A tyrosine on one of its helices is the only aromatic side chain at this site on the target, a KH domain-containing protein from an Acidimicrobiaceae bacterium. Nearby lie a patch of aliphatic residues and several lysines and arginines. An 88-residue minibinder covers the site with its second and third helices.

Target sequence: MSDEQDFNTVEPEPTQAINLLTYLGHSMVSANEAVEVEWTRTGNTVKFTVYVPSADMGKVIGKGGRIANAIRTLVRVAGAKDGVETSVEFSEAR

Starting binder: MSEEELLEETAREIRRRFPKNAELLSMLFDITIDALRKARRDPGGRPDFERTLDAVDDIVHFLAPDDPEIIEAMEEFREAVIEVLESQ

Co-folded model of the target and the binder:
Amino acid sequence: MSDEQDFNTVEPEPTQAINLLTYLGHSMVSANEAVEVEWTRTGNTVKFTVYVPSADMGKVIGKGGRIANAIRTLVRVAGAKDGVETSVEFSEAR
Amino acid sequence: MSEEELLEETAREIRRRFPKNAELLSMLFDITIDALRKARRDPGGRPDFERTLDAVDDIVHFLAPDDPEIIEAMEEFREAVIEVLESQ
């Protein structure tokens, strides 16, 4: 019998992936403009959308997509601990 | 002291040295140690472990680009983690 907090029939939220991406998203922008993280779950896949001010987009993506890919890698590892597959999209905030 | 306990001690020491970054470092250490555990159980996971270490390094450089002390400390942690993996 598992003592993990599995009290209902709903699949658990991908807490590790959400916490990591939310922290990273808020850390990437020093301006007063907020980074927003949204997510939706379809089956075993969680799709994250990170809204980033257009002035910061180049920094967040990085040369050759290096920073965005690093974020995707870390979120994937965190998501695997949550039992989900993940994808991360970066979009311009308005 | 076990190899994993030595890694946890190293992680605690680094977090103490960089209190402003402690939450970030805690998350990155957890991810790295979980990736290490997976690679130790499954040899096919070693390329993924290496990608994870590279991603951690990229994020540290991104968030603390002008702080050579934190970058050096994270390199020391990376080396310690690799040594644990290779000791198996």

All structures here are computed, and every verdict on binding is a prediction drawn from a modelled interface, with nothing measured. Each step mutates the binder and compares it with the baseline, the best design so far.

## Step 1: position 27

In helix 2, p.Met27His replaces a methionine lying against the target's Leu20 and Tyr23. Per the model, this probably boosts affinity, and it becomes the baseline.

The histidine keeps both contacts and reaches target Asn19, while binder Leu24 gains a backbone hydrogen bond to target Tyr23. A ring with a polar edge may suit this partly polar spot.

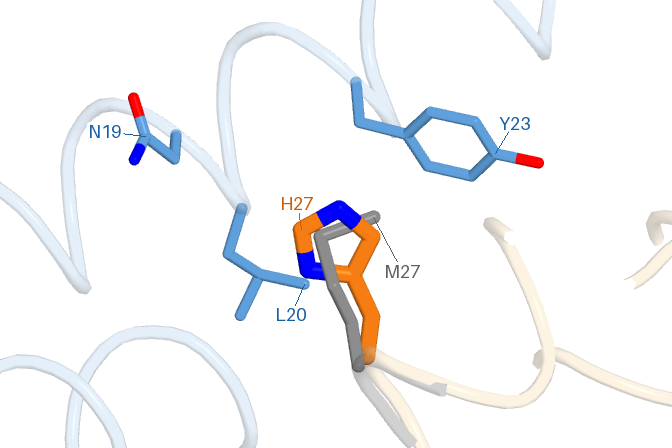
Close-up of p.Met27His with target Asn19, Leu20 and Tyr23, the old side chain in gray, the new in orange and target residues in blue. Here and below, any dashes link polar atoms that lie close in one sampled model; some don't hold up in repeat predictions, and the text doesn't count them.

## Step 2: position 38

The helix 2 lysine changed by p.Lys38Arg sits near a like charge, target Arg76. With this mutation, the binder is predicted to bind equally well, so the baseline stays.

The arginine rests on target Ala80 instead, a small contact that apparently adds little.

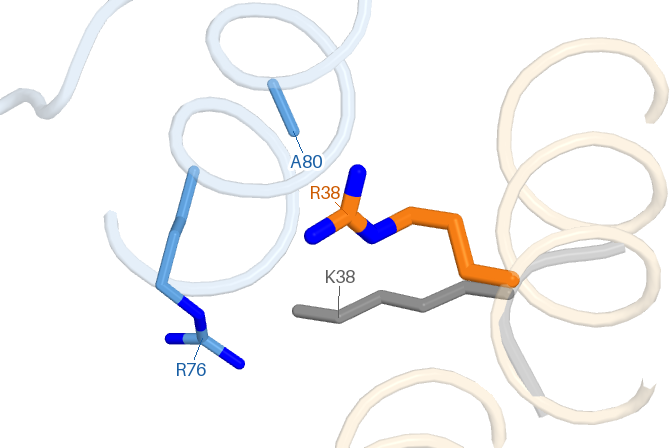
Close-up of p.Lys38Arg with target Arg76 and Ala80.

## Step 3: position 24

Binder Leu24, in helix 2, packs against target Tyr23 and makes the backbone hydrogen bond to it. If p.Leu24Ile goes ahead, the baseline is expected to remain the better binder.

The isoleucine touches the target's own Leu24 but loses both links to the tyrosine. Branching closer to the backbone probably gives it the wrong shape.

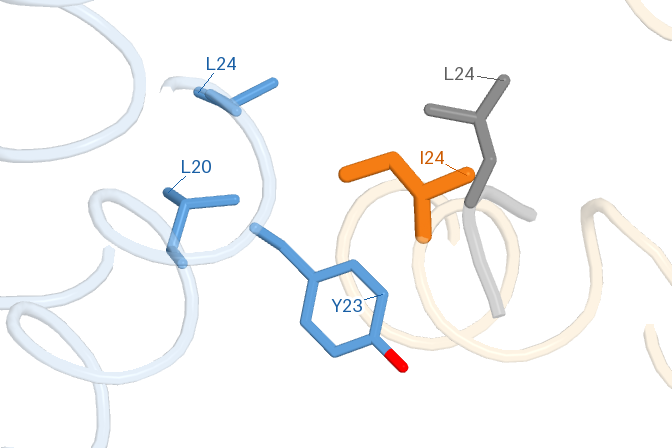
Close-up of p.Leu24Ile with target Leu20, Tyr23 and Leu24.

## Step 4: position 24

The same leucine, lying against target Tyr23, is replaced in p.Leu24Asp. Under this variant, the predicted interaction is strongly disfavoured.

The model cannot place the binder reliably, so there are no contacts to read. Burying a short, charged side chain in nonpolar surroundings is a plausible cause.

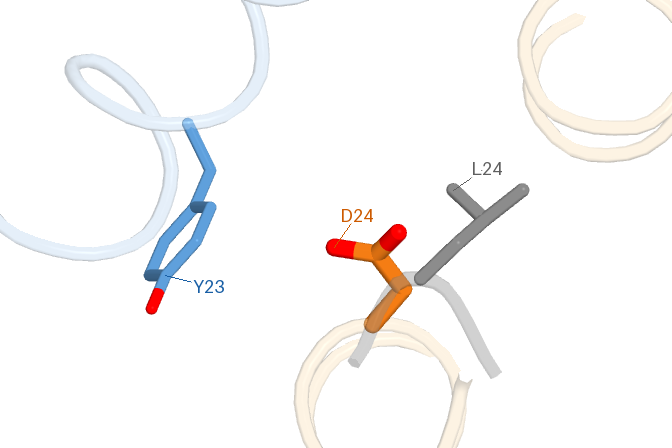
Close-up of p.Leu24Asp with target Tyr23.

## Step 5: positions 28 and 63

Here p.Leu28Trp changes a helix 2 residue that grazes target Leu74, and p.Leu63Thr a helix 3 residue resting on target Ser27. The model says the pair probably lowers affinity sharply.

The tryptophan meets target Leu20, Leu24 and Leu74, and the threonine still touches Ser27. However, binder Leu24 loses its hydrogen bond and binder Thr52 leaves target Val77. The bulky ring may wedge the surfaces apart, though neither mutation is tested alone.

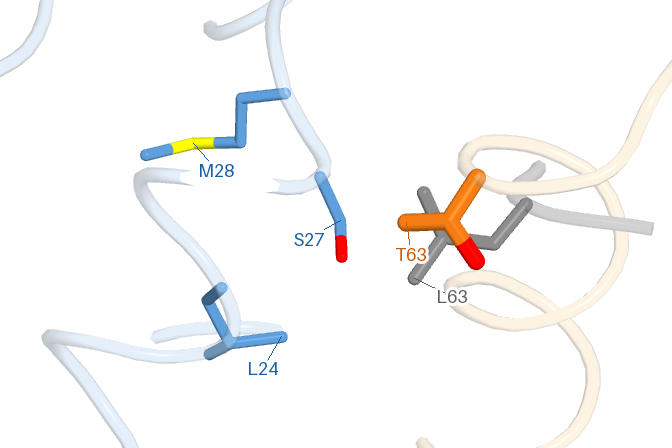
Close-up of p.Leu63Thr with target Leu24, Ser27 and Met28.

## Step 6: position 62

In helix 3, p.Phe62Tyr adds a hydroxyl to a ring nestled against target Met28, Lys59 and Ile67. The computed binding is about as good as before, and the baseline is kept.

The tyrosine retains those contacts and hydrogen bonds to the backbone of target Lys59, while binder His27 slips off target Asn19. The new bond may only repay the cost of taking the hydroxyl out of water.

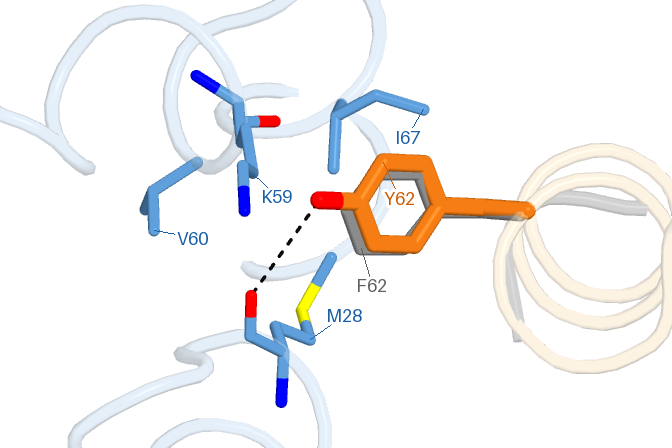
Close-up of p.Phe62Tyr with target Met28, Lys59, Val60 and Ile67.

## Step 7: positions 23 and 63

This step combines p.Glu23Ile, at a helix 2 contact with target Tyr23, and p.Leu63Pro, at the contact with target Ser27. The baseline is predicted to be by far the better binder.

Neither new residue holds a steady contact. Binder Leu24's hydrogen bond and binder Thr52's contact with target Val77 also go. Proline lacks the amide hydrogen a helix needs, which makes it the likelier suspect.

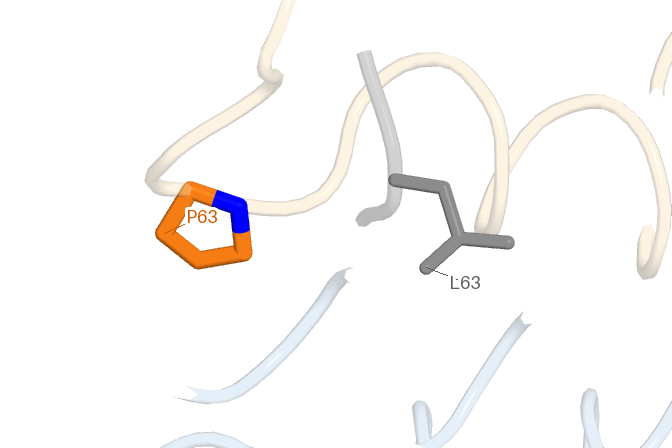
Close-up of p.Leu63Pro, with the old binder laid onto the new pose and no target residue near enough to draw.

## Step 8: position 48

With p.Asp48Glu, the helix 3 acid that forms a salt bridge with target Arg76 grows by one carbon. The modelled interaction is essentially unaffected, so the baseline stands.

The glutamate only brushes the arginine, suggesting that this bridge is worth little.

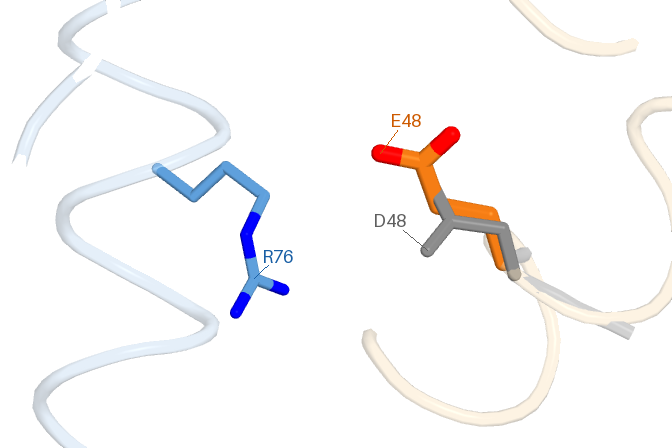
Close-up of p.Asp48Glu with target Arg76.

## Step 9: positions 50 and 62

Both mutations are in helix 3: p.Glu50Tyr at a residue with no lasting target contact, and p.Phe62Lys at the ring against target Met28, Lys59 and Ile67. Per the model, they probably raise affinity, and both enter the baseline alongside His27.

Tyr50 also stays clear of the target. Lys62 gives up Met28 but lies along target Lys59 and Ile67, hydrogen bonding to the backbone of Lys59. Binder Thr52 drifts off target Val77. A long chain with a donor tip may fit well here, but Tyr62 made such a bond without gain, and the credit cannot be split between the mutations.

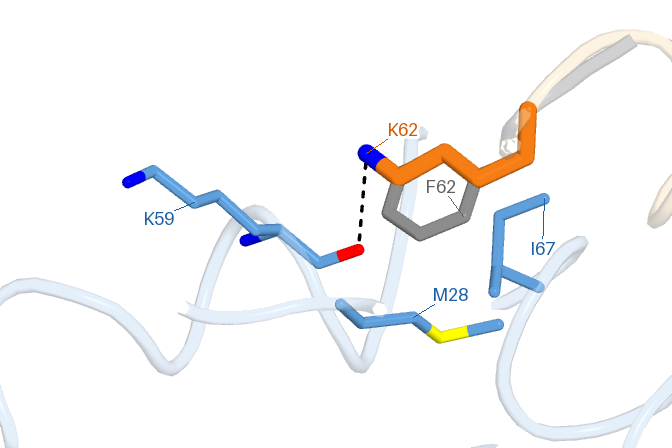
Close-up of p.Phe62Lys with target Met28, Lys59 and Ile67.

## Step 10: position 34

In helix 2, p.Asp34Ser removes an acid that packs against target Lys81 and forms a salt bridge with it. The binder is expected to bind just as well, and the baseline is unchanged.

The serine still touches the lysine and hydrogen bonds to it, so a neutral partner seems sufficient. Elsewhere, binder Thr52 regains target Val77, while binder Arg51 nears the like-charged target Arg76.

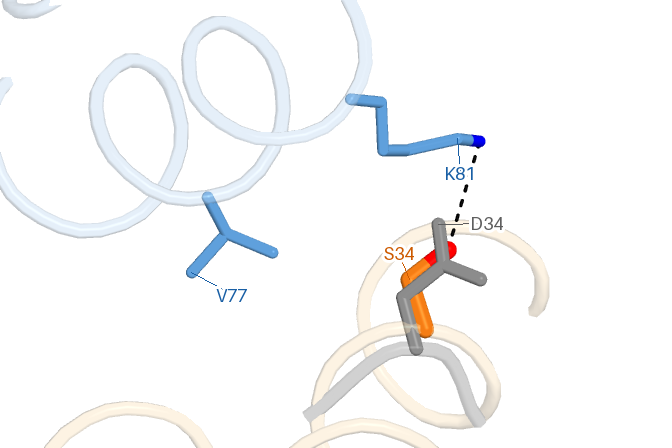
Close-up of p.Asp34Ser with target Val77 and Lys81.

## Step 11: position 52

The helix 3 threonine replaced by p.Thr52Tyr lightly touches target Thr73, Leu74 and Val77. In the prediction, the baseline outperforms this variant by a wide margin.

The tyrosine presses on Leu74 and Val77, and binder Lys38 gains a hydrogen bond to the backbone of target Ala80. Yet binder Leu24 loses its hydrogen bond, and binder Lys62 its packing on target Lys59. The large ring probably shifts the whole binder.

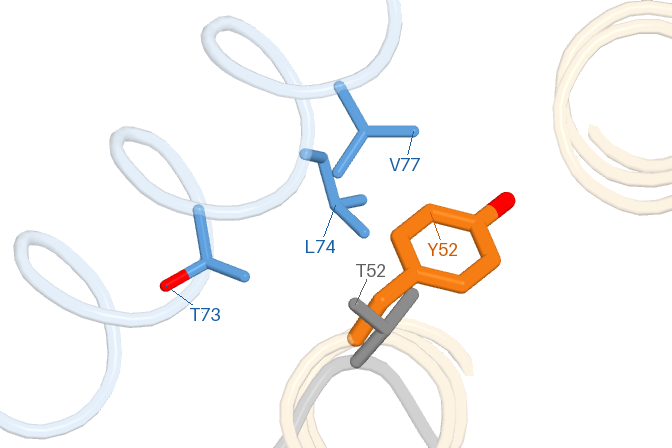
Close-up of p.Thr52Tyr with target Thr73, Leu74 and Val77.

## Step 12: position 23

Now p.Glu23Ile is tried alone, replacing the glutamate against target Tyr23. The computed interaction is largely unaffected, and the baseline holds.

Isoleucine packs on the tyrosine too, so the charge appears unnecessary. This points to the proline as the trouble in step 7, although the baseline has changed since.

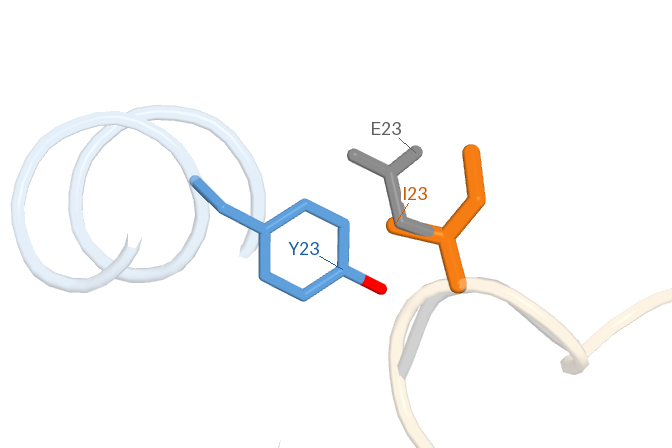
Close-up of p.Glu23Ile with target Tyr23.

## Step 13: position 27

In the current baseline, the histidine replaced by p.His27Tyr contacts target Leu20 and Tyr23. The model suggests no real change in affinity, so histidine stays.

The tyrosine keeps both contacts and adds target Asn19. Either polar ring seems to serve.

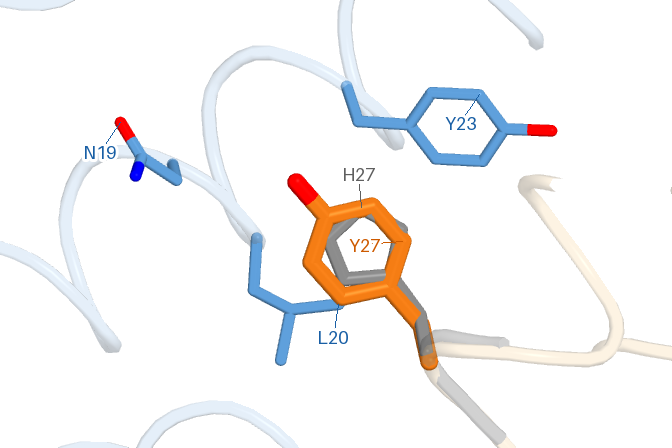
Close-up of p.His27Tyr with target Asn19, Leu20 and Tyr23.

## Step 14: positions 51 and 55

In helix 3, p.Arg51Leu changes a residue skimming target Thr73, and p.Ala55Glu one set against target Ala70, Thr73 and Leu74. With both made, the binder is predicted to bind much worse.

The leucine only grazes Thr73 and Arg76, while the glutamate keeps Ala70 and Thr73 but loses Leu74. A charge crowded into an alanine-sized space is the likely problem, though the pairing leaves that unproven.

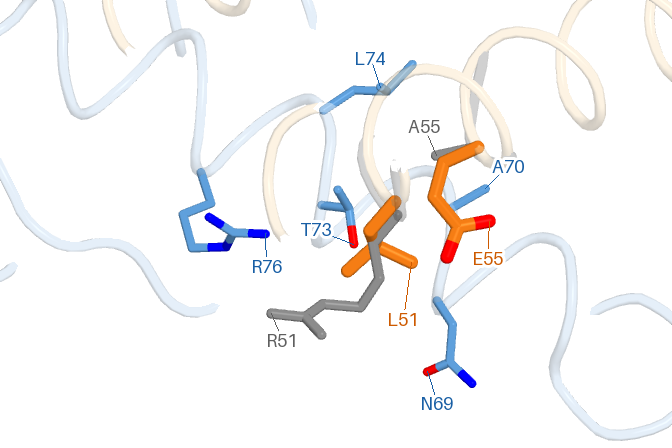
Close-up of p.Arg51Leu and p.Ala55Glu with target Asn69, Ala70, Thr73, Leu74 and Arg76.

## Step 15: position 59

The helix 3 isoleucine changed by p.Ile59Met sits on target Ala70 and Leu74. The variant is expected to match the baseline, which is retained.

Methionine keeps those contacts and extends to target Leu24 and Met28. Binder Thr52 regains target Val77, but binder Lys62 stops packing on target Lys59. The flexible chain seems to fit, with gains and losses cancelling.

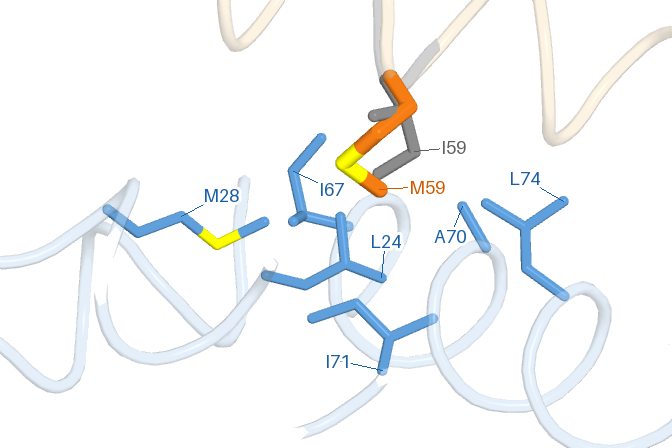
Close-up of p.Ile59Met with target Leu24, Met28, Ile67, Ala70, Ile71 and Leu74.

## Step 16: positions 48 and 59

Here p.Asp48His replaces the salt-bridge partner of target Arg76, and p.Ile59Phe the isoleucine on target Ala70 and Leu74. The modelled interaction is heavily disfavoured.

No trustworthy arrangement of the complex emerges. Since weakening the bridge cost little in step 8, a rigid ring at position 59 is the more plausible cause, but the histidine cannot be ruled out.

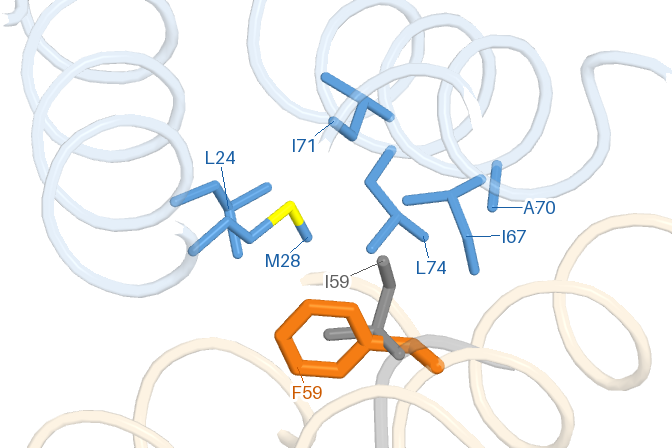
Close-up of p.Ile59Phe, with the variant laid onto the earlier design's pose, among target Leu24, Met28, Ile67, Ala70, Ile71 and Leu74.

## Step 17: positions 27 and 31

This step pairs p.His27Tyr, beside target Leu20 and Tyr23, with p.Ile31Thr, at a helix 2 contact with target Leu20, Leu74 and Val77. Per the model, affinity probably stays about the same, and neither is adopted.

Tyr27 packs as in step 13 and adds a hydrogen bond to the backbone of target Asn19. Thr31 loses Leu20 but keeps the other two, perhaps because it branches like isoleucine. Binder Thr52 and Arg51 shift as in step 10.

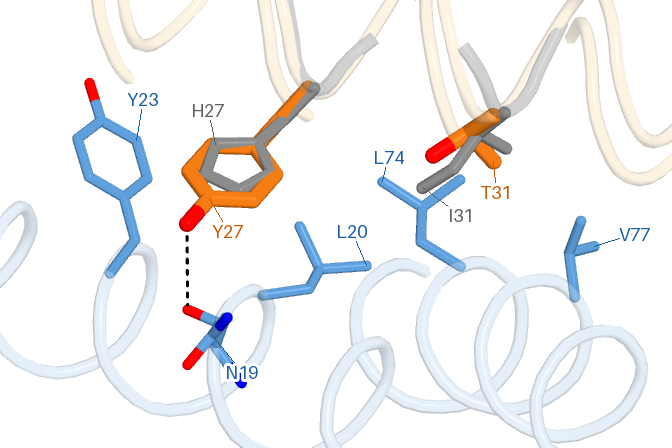
Close-up of p.His27Tyr and p.Ile31Thr with target Asn19, Leu20, Tyr23, Leu74 and Val77.

## Step 18: position 23

With p.Glu23Leu, the glutamate against target Tyr23 is replaced again. Predicted binding is equally good, so the baseline remains.

Leucine makes the same contact, and binder Arg51 moves near target Arg76. Any of the three side chains seems to offer the ring enough carbon to lean on.

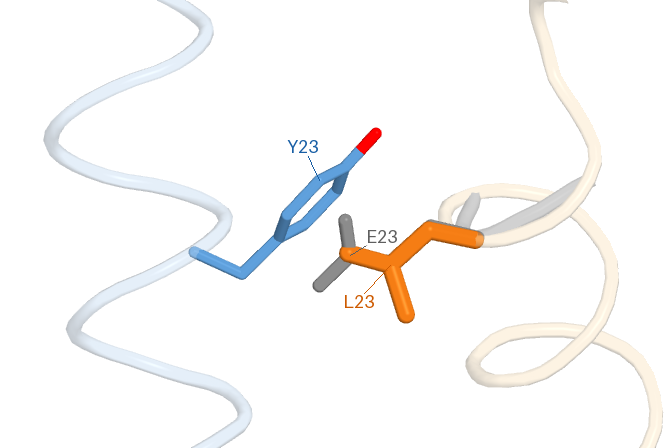
Close-up of p.Glu23Leu with target Tyr23.

## What this target wants

The best design comes from step 9 and carries p.Met27His, p.Glu50Tyr and p.Phe62Lys. It is predicted to bind better than the start, with a confidently modelled interface.

Final binder: MSEEELLEETAREIRRRFPKNAELLSHLFDITIDALRKARRDPGGRPDFYRTLDAVDDIVHKLAPDDPEIIEAMEEFREAVIEVLESQ

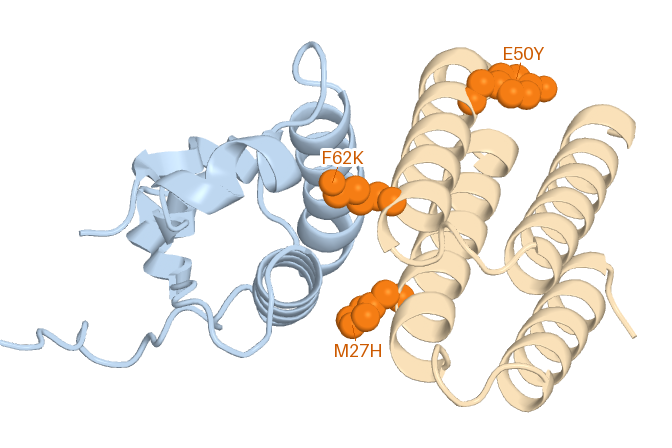
The whole final complex, with the target pale blue, the binder pale orange and the side chains that differ from the start as orange spheres.

Around target Tyr23, the predictions favor leucine at binder position 24 and a polar ring, histidine or tyrosine, at 27, while 23 is permissive. Over the target's Ala70, Leu74 and Val77, they favor a branched residue at 31, small ones at 52 and 55, and isoleucine or methionine at 59. The binder's Leu63 covers target Ser27 and Met28, and lysine at 62, tested only together with Tyr50, reaches the backbone of target Lys59.

Binder Asp34, Asp48 and Asp58 pair with target Lys81, Arg76 and Arg66. The first two bridges look dispensable, and the third is untested.

The predictions argue against isoleucine or aspartate at 24 and tyrosine at 52. Less certainly, since these come from paired mutations, avoid large rings at 28 and 59, a charge at 55 and proline at 63. Extra contacts are a poor bargain if they disturb the hold on target Tyr23.